# Side-chain swaps in a nanobody modelled against a RelE/ParE family toxin

An arginine stood out at one edge of the target site, held by the starting binder through both its backbone and an acidic framework side chain. The target was a type II toxin-antitoxin system RelE/ParE family toxin from Hyphomicrobiales, and the binder was a 118-residue nanobody. All structures were computed, and every binding outcome was a prediction from a modelled interface, not a measurement.

Target sequence: MKHRLTPKADTDIAGILRSTRKMFGPQQVLAYAKIISDGIDMVASDPNRVNCRVQDDVGAGVKSFHLEHVSARKGSASHQLFFVLKPDEDGQEEVVILSVLHDRMTPRRRLARVLRDEEVELPTASDPRR

Starting nanobody: EVQLQASGGGLVQPGGSLRLSCAASGISVSFKIRSWYRQAPGKQREVVATIISSNIKFYQDSVEGRFTISRDMAKNTVYLQMNSLKPEDTAVYFCNAYPGPGDDPDYWGQGTQVTVSS

Computed backbone of the complex, before any changes:
Amino acid sequence: MKHRLTPKADTDIAGILRSTRKMFGPQQVLAYAKIISDGIDMVASDPNRVNCRVQDDVGAGVKSFHLEHVSARKGSASHQLFFVLKPDEDGQEEVVILSVLHDRMTPRRRLARVLRDEEVELPTASDPRR
Amino acid sequence: EVQLQASGGGLVQPGGSLRLSCAASGISVSFKIRSWYRQAPGKQREVVATIISSNIKFYQDSVEGRFTISRDMAKNTVYLQMNSLKPEDTAVYFCNAYPGPGDDPDYWGQGTQVTVSS
């Protein structure tokens, strides 16, 4: 299945890798970039795999994939991909990577803007405003 | 099949510029980590620049500020713009693509010679 990254997802990845270079050096940057890239490829190949979790409380059809599932090493990653399926210009489904968030971040708040930009319906929680 | 074709090397004076090109077939440029490596005589091959997206680029410290990696999605081509070239930049330059998950080795283009003569 083809995929694309939102501008937010690009910005998130750039920030993660910039921090990785600063904290751990350039070899770790390339290693973690490969983990992120492999996670995106895994989601695009099967967006319904067991480790893709439903996140409908964040937005309609939103799913997540924890990057630790890319490798056999437990604790190898601390970030999750957030994504949806949408039709492309030709009407074919594509995976849209909305964001890449650290485990400690709250996805509902962090994704609100990108969900609006991608025309994903937000949850009808007790008092959402447009 | 994945094929990478590197070109654009040559002989330049110090302070000159070159643009290397790496045309790819069989992979999507938008998803693959693409790199330029170089190997000087008697030295090990080393990574010079890596592009993951238009916003995510990394450089060896010795070339940062002088070299720019970029790609053209329509041509499935990755470039290395090399400015302010120094004799120390003399090497064979190779383009590289990461194949993604699995046990496949990286994809490599044939080298292109860059010579910066003082």
């Amino acid at each position: 299945m083809k995929h694309r990254l939102t501008p937010k997802a690009d910005t998130d990845i750039a920030g993660i890798l910039r921090s990785t270079r600063k904290m751990f050096g350039p070899q770790q940057v390339l290693a973690y970039a490969k983990i992120i890239s492999d996670g995106i490829d895994m989601v695009a190949s099967d967006p319904n795999r067991v480790n893709c979790r439903v996140q409908d409380d964040v937005g309609a059809g939103v799913k997540s994939f924890h990057l630790e599932h890319v490798s056999a090493r437990k604790g190898s990653a601390s970030h999750q991909l957030f994504f949806v399926l949408k039709p492309d210009e030709d009407g074919q489904e594509e995976v849209v990577i909305l964001s890449v968030l650290h485990d400690r971040m709250t996805p509902r708040r962090r994704l609100a803007r990108v969900l609006r930009d991608e025309e994903v319906e937000l949850p009808t929680a007790s008092d959402p405003r447009r | 099949e994945v094929q990478l074709q590197a070109s654009g090397g040559g002989l330049v004076q110090p302070g000159g510029s070159l643009r290397l090109s790496c045309a790819a077939s069989g992979i999507s440029v938008s998803f693959k980590i693409r790199s330029w490596y170089r190997q000087a005589p008697g030295k090990q091959r080393e990574v010079v620049a890596t592009i993951i997206s238009s916003n995510i680029k990394f450089y060896q410290d010795s070339v940062e500020g002088r070299f720019t990696i970029s790609r053209d999605m329509a041509k499935n081509t990755v470039y290395l713009q090399m400015n302010s070239l120094k004799p120390e930049d003399t090497a064979v330059y190779f383009c590289n693509a990461y194949p993604g998950p699995g046990d496949d080795p990286d994809y490599w283009g044939q080298g292109t010679q860059v010579t910066v003569s003082s």

Numbering ran sequentially along each chain, without an antibody scheme. The arginine, target R21, formed a salt bridge with binder D61 and a hydrogen bond with the backbone of binder Y59. Nearby, the binder's CDR2 loop covered a largely nonpolar helical surface, while CDR1 and CDR3 reached target D38 and D41. Each variant was built on the working design, the best one so far, and compared with it.

## The CDR2 tip and CDR1

Variant 1 carried the swap S54L, at a CDR2 serine with no lasting target contact. Predicted binding stayed about where it was, and the swap was set aside. Leucine found no partner either, so its added nonpolar surface apparently went unused. Binder I56 also lost contact with target A14.

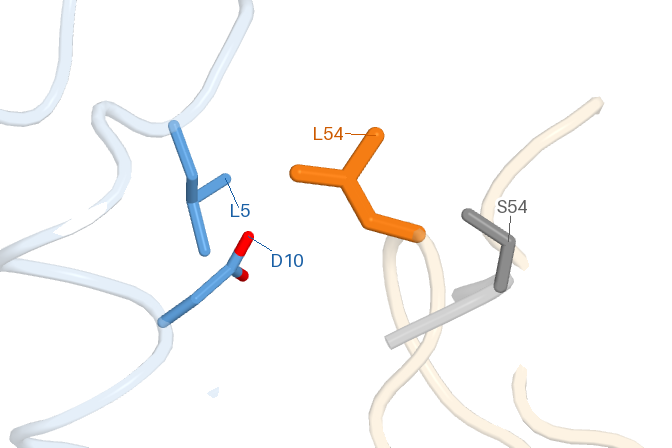
S54L near target L5 and D10, with the old binder laid onto the new pose, the old side chain gray, the new one orange and target residues blue. Dashes in these pictures mark polar contacts in a single prediction; the description keeps to bonds found in a majority of the models.

Variant 2 combined S54L with F31R in CDR1, where the phenylalanine also had no regular partner. Given these swaps, predicted binding rose, and the variant became the working design. R31 only grazed target H3, L54 remained free, and binder S53 lost its hydrogen bond to target D10. Since S54L alone had changed little, F31R was the likelier contributor, although the contacts did not explain the gain.

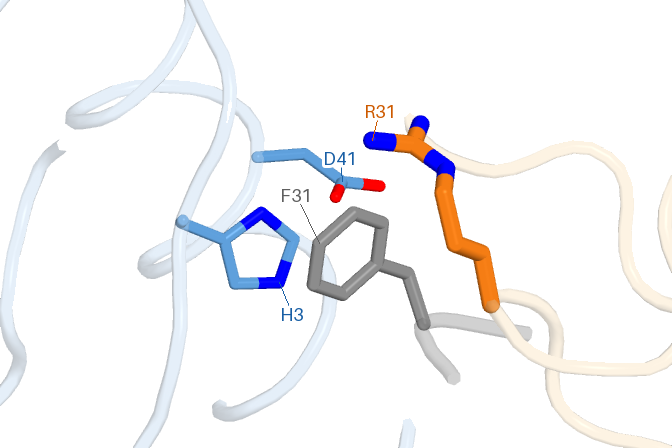
F31R with target H3 and D41.

Variant 3 introduced R31P and K32R. R31 had brushed target H3, and K32 had formed a salt bridge with target D41. When both entered the working design, modelled binding improved, and they were carried forward. P31 made no lasting contact. R32 retained the salt bridge, lay against target I40, and hydrogen-bonded to H3 and to the side chain and backbone of S37. Arginine's broad guanidinium group can serve more partners than lysine's amine, and proline may have stiffened the loop, but neither swap was tested alone.

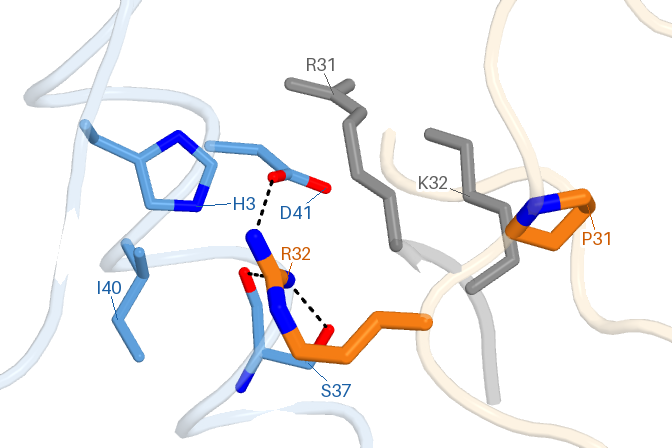
K32R and R31P with target H3, S37, I40 and D41.

## The aromatic residues and CDR3

Variant 4 made the swap F58Y in CDR2, where phenylalanine rested against target L17, V29, L30 and A33. The swap was expected to weaken the complex and was not kept. Tyrosine retained L17 and V29 and hydrogen-bonded to the backbone of target A14, but lost L30 and A33. Accommodating the hydroxyl probably shifted the ring, at a cost in nonpolar contact that the new bond did not repay.

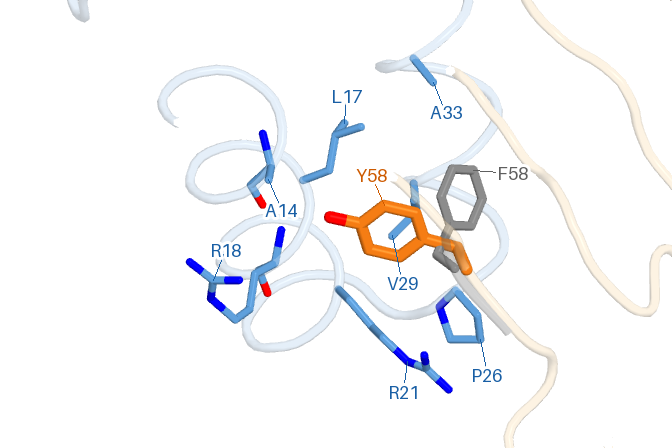
F58Y among target A14, L17, R21, V29 and A33.

Variant 5 paired F58L with Y98Q. F58 covered the same nonpolar patch, while Y98 in CDR3 lay against target K34 and D38 and hydrogen-bonded to D38. For this pair, predicted binding became much worse, and both swaps were discarded. L58 reached only V29, and Q98 only K34. Each replacement removed a broad aromatic surface, so either or both could have caused the loss.

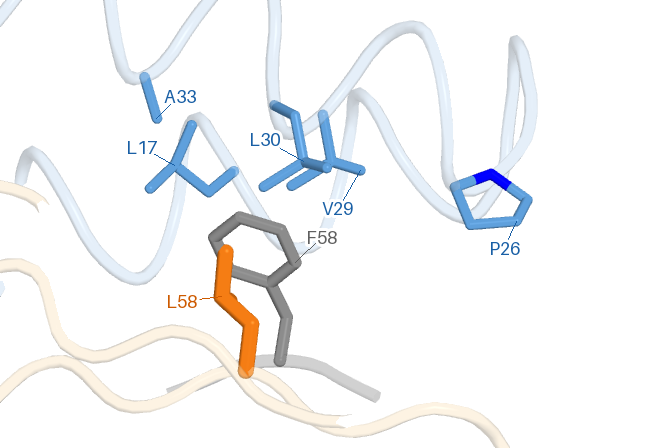
F58L with target L17, P26, V29, L30 and A33.

Variant 6 combined Y59W and Y98F. Y59 in CDR2 bonded to target R21 through its backbone, and Y98 met K34 and D38. Given these swaps, computed binding dropped sharply, and the working design stood. W59 preserved the backbone bond. F98 still touched both partners but lacked the hydroxyl needed to bond to D38. That loss was a plausible cause, although a penalty from the bulkier tryptophan could not be excluded.

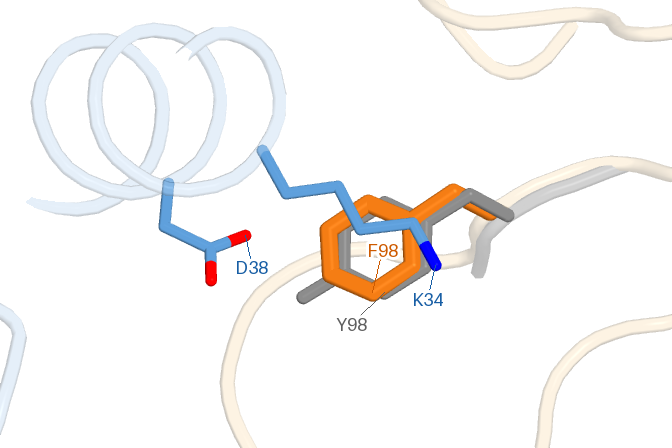
Y98F beside target K34 and D38.

Variant 7 introduced P105V at a CDR3 proline that had no persistent target contact. With valine in place, predicted binding declined, and proline was retained. Valine did not engage the target either, so contacts offered no explanation. Proline's restricted backbone may have helped shape the loop.

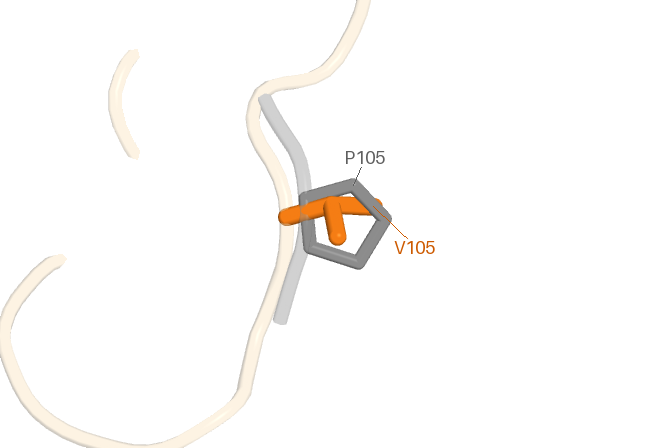
P105V, with no target residue close enough to be drawn.

## CDR2 along the nonpolar surface

Variant 8 carried I52L, at a CDR2 residue that rested on target A33. The swap was expected to strengthen the complex and entered the working design. Leucine touched the same alanine, so no new partner accounted for the gain. Moving the side-chain branch farther from the backbone may have allowed a more comfortable fit.

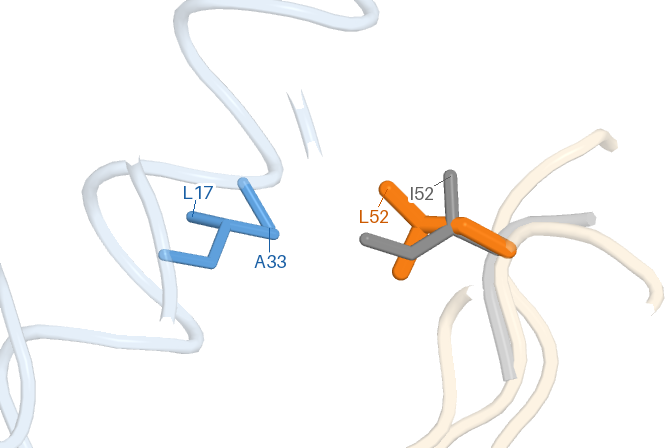
I52L with target L17 and A33.

Variant 9 applied F58Y to this updated design, in which F58 contacted target V29, L30 and A33. Predicted binding again got worse, and phenylalanine stayed. Tyrosine held only V29 and formed no hydrogen bond. The repeated loss of L30 and A33 suggested that the patch suited a ring without a polar tip.

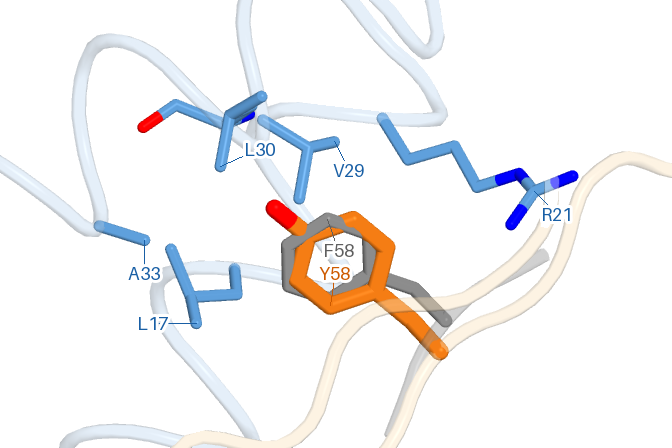
F58Y among target L17, R21, V29, L30 and A33.

Variant 10 made the swap S53K in CDR2. In the working design, the serine was once more hydrogen-bonded to target D10. Given lysine, modelled binding fell steeply, and the swap was dropped. K53 lost D10 and only skimmed target H3, while binder R32 lost its contacts with target S37 and I40. The long side chain apparently could not reproduce serine's short-range bond, despite a charge complementary to aspartate.

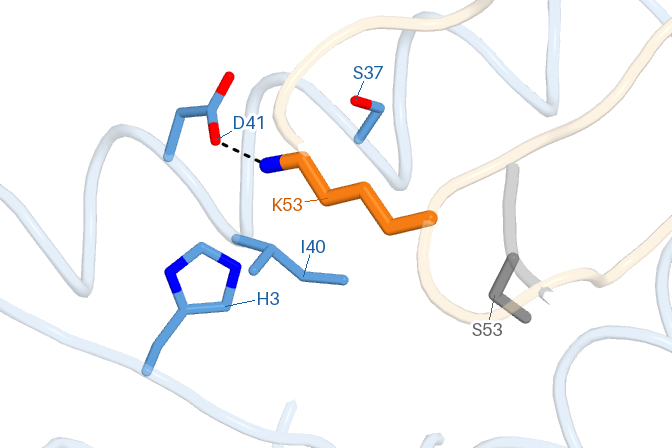
S53K near target H3, S37, I40 and D41, with the old binder laid onto the new pose.

Variant 11 combined I56T and P101D. I56 in CDR2 lay against target D10, I13 and A14, and P101 in CDR3 against D38, D41 and M42. When the pair was introduced, predicted binding declined greatly, and neither swap was kept. T56 retained only A14, and D101 had just a marginal contact with D38. Both swaps reduced nonpolar contact, and the new carboxylate was probably repelled by the acidic target surface.

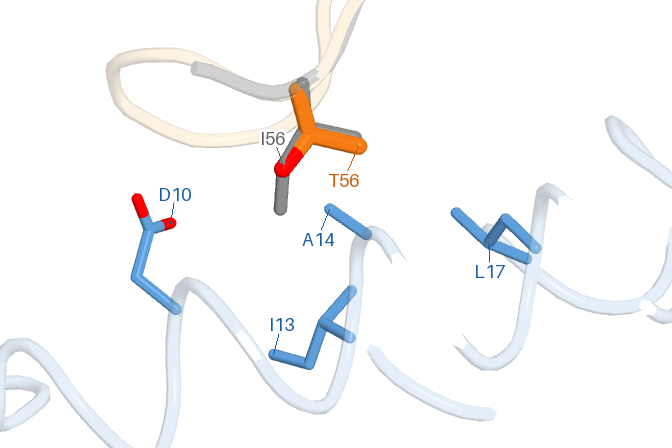
I56T with target D10, I13, A14 and L17.

## The surface around target D10

Variant 12 paired N55G with P105V. N55 in CDR2 hydrogen-bonded to target D10, whereas P105 had no regular partner. The pair was expected to weaken the complex substantially and was not adopted. Neither new residue engaged the target. Binder R32 also lost target I40, and binder F58 lost L30 and A33. P105V had already been unfavorable in an earlier design, so the loss could not be assigned to glycine alone.

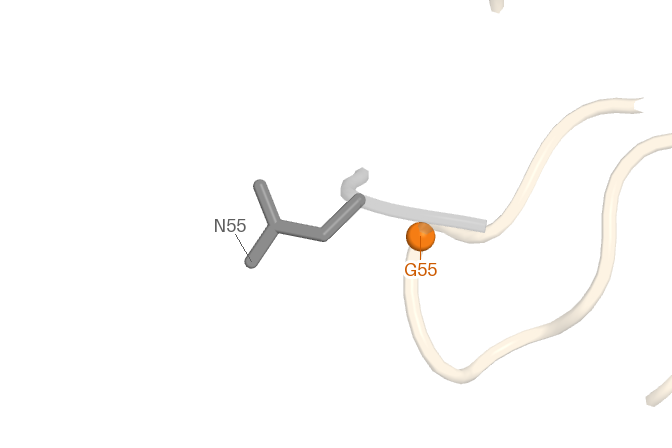
N55G, with the old binder laid onto the new pose and no target residue close enough to be drawn.

Variant 13 carried I56V, shortening the side chain that covered target D10, I13 and A14. Here predicted binding stayed about the same, and the working design kept isoleucine. Valine touched only I13. Its similar branching and nonpolar character apparently sufficed despite the narrower contact.

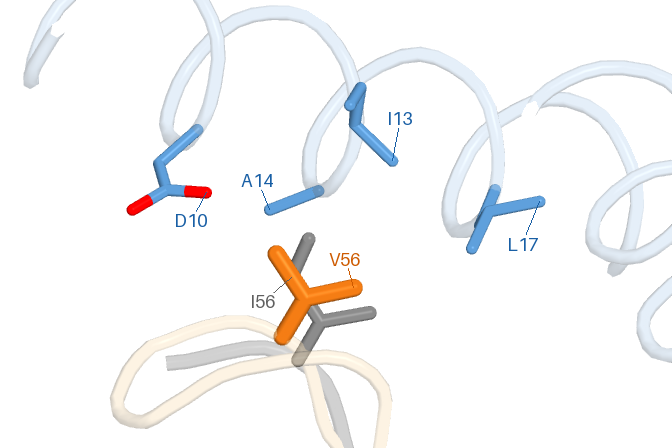
I56V with target D10, I13, A14 and L17.

Variant 14 combined I56V with F58Y. The original residues spanned target D10, I13 and A14, and V29, L30 and A33, respectively. Given both swaps, computed binding dropped, and the variant was set aside. V56 touched D10 and I13, while Y58 again held only V29. The single-swap variants pointed to tyrosine as the likely cause.

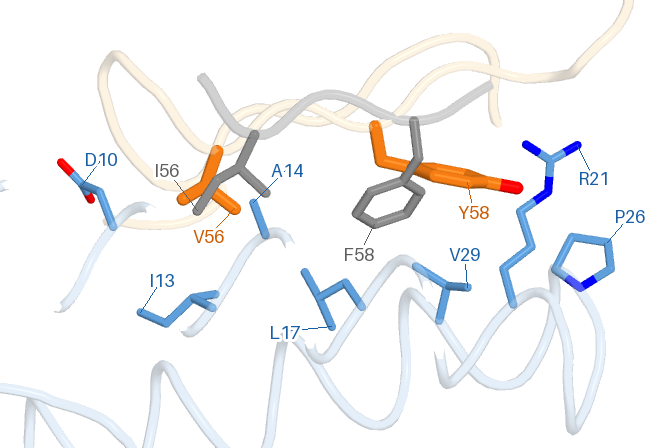
F58Y and I56V with target D10, I13, A14, L17, R21 and V29.

Variant 15 joined S53K to I56V, replacing the serine bonded to target D10 and the isoleucine over D10, I13 and A14. With these in the working design, predicted binding declined sharply, and both were discarded. K53 formed a salt bridge with target D41, and V56 touched D10 and A14. Binder V47 and L54 gained contacts with target P26 and L5, respectively. These additions evidently did not compensate for replacing the serine, whose bond to D10 was lost in both lysine variants.

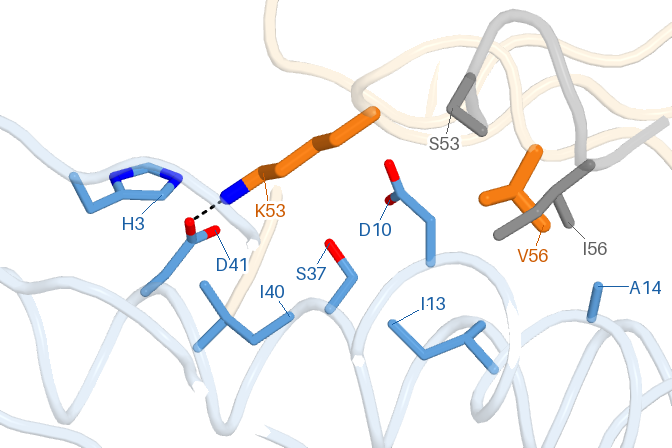
I56V and S53K with target H3, D10, I13, A14, S37, I40 and D41.

Variant 16 introduced I56T alone, at the isoleucine covering target D10, I13 and A14. The swap was expected to weaken the complex and was not retained. Threonine hydrogen-bonded to the side chain and backbone of D10 but left I13 and A14. Because the similarly sized valine was tolerated, polarity was a likelier problem than size.

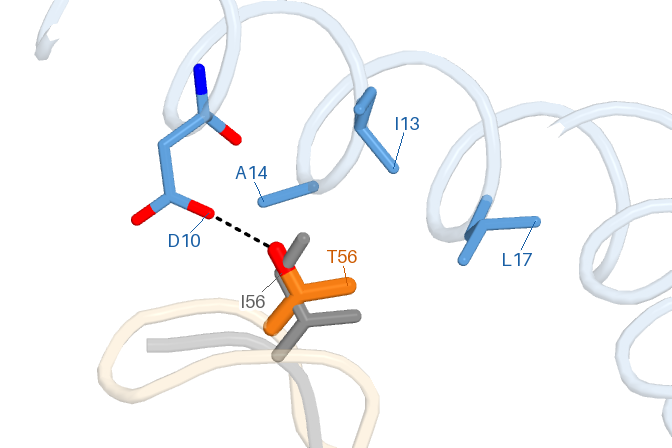
I56T alongside target D10, I13, A14 and L17.

Variant 17 carried N55G alone, removing the amide that bonded to target D10. For this swap, predicted binding became far worse, and asparagine stayed. Glycine made no lasting contact, and although binder L54 gained target L5, binder R32 lost S37 and I40. Both glycine variants thus disturbed distant contacts, suggesting that the lost bond or added flexibility changed how the binder sat.

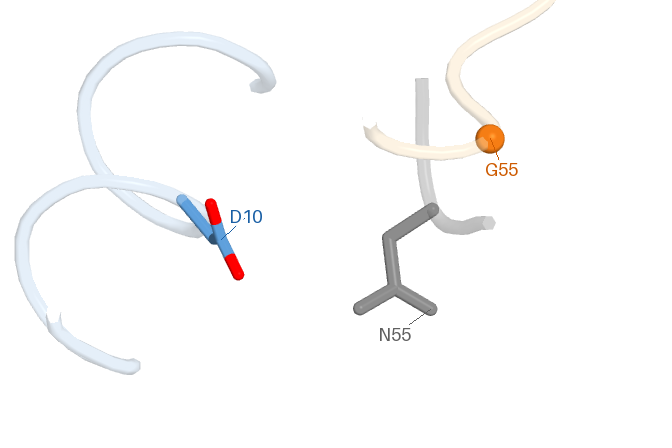
N55G near target D10.

## The assembled interface

The best design was variant 8, which differed from the start by F31P, K32R, I52L and S54L. Its predicted binding was far better than that of the starting nanobody, and its interface was modelled with confidence.

Final nanobody: EVQLQASGGGLVQPGGSLRLSCAASGISVSPRIRSWYRQAPGKQREVVATILSLNIKFYQDSVEGRFTISRDMAKNTVYLQMNSLKPEDTAVYFCNAYPGPGDDPDYWGQGTQVTVSS

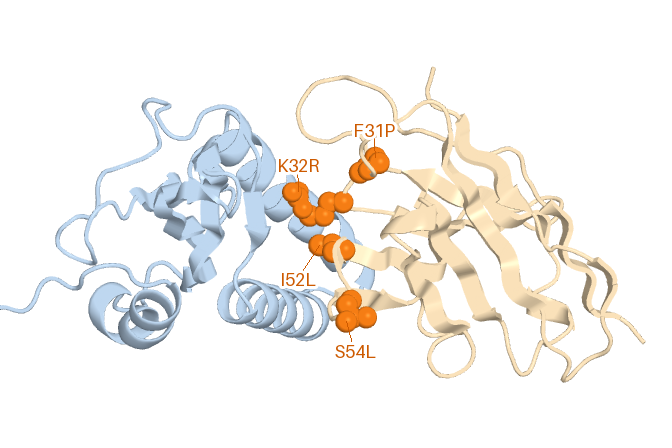
The whole final complex, with the target pale blue, the binder pale orange and side chains that differ from the start as orange spheres.

The predictions favored hydrogen-bond donors of suitable reach opposite the target's aspartates. Binder S53 and N55 served D10, Y98 served D38, and R32 linked D41 with H3, S37 and I40, although the evidence for positions 32 and 98 came only from paired swaps. Target R21 was held by the Y59 backbone and by acidic D61 and E64, neither of which was varied.

Between these polar sites, the models favored nonpolar side chains: leucine at binder position 52 against target A33, isoleucine or valine at 56 near I13, and phenylalanine at 58 over V29, L30 and A33. Binder I33, never varied, covered target A33, K34 and S37. The predictions also supported keeping proline at 105 and, less directly, at 101. They disfavored hydroxyls at 56 or 58, lysine at 53, glycine at 55 and, tentatively, an acid facing target D38 and D41. New hydrogen bonds or salt bridges did not improve predicted binding when they came at the expense of this fit.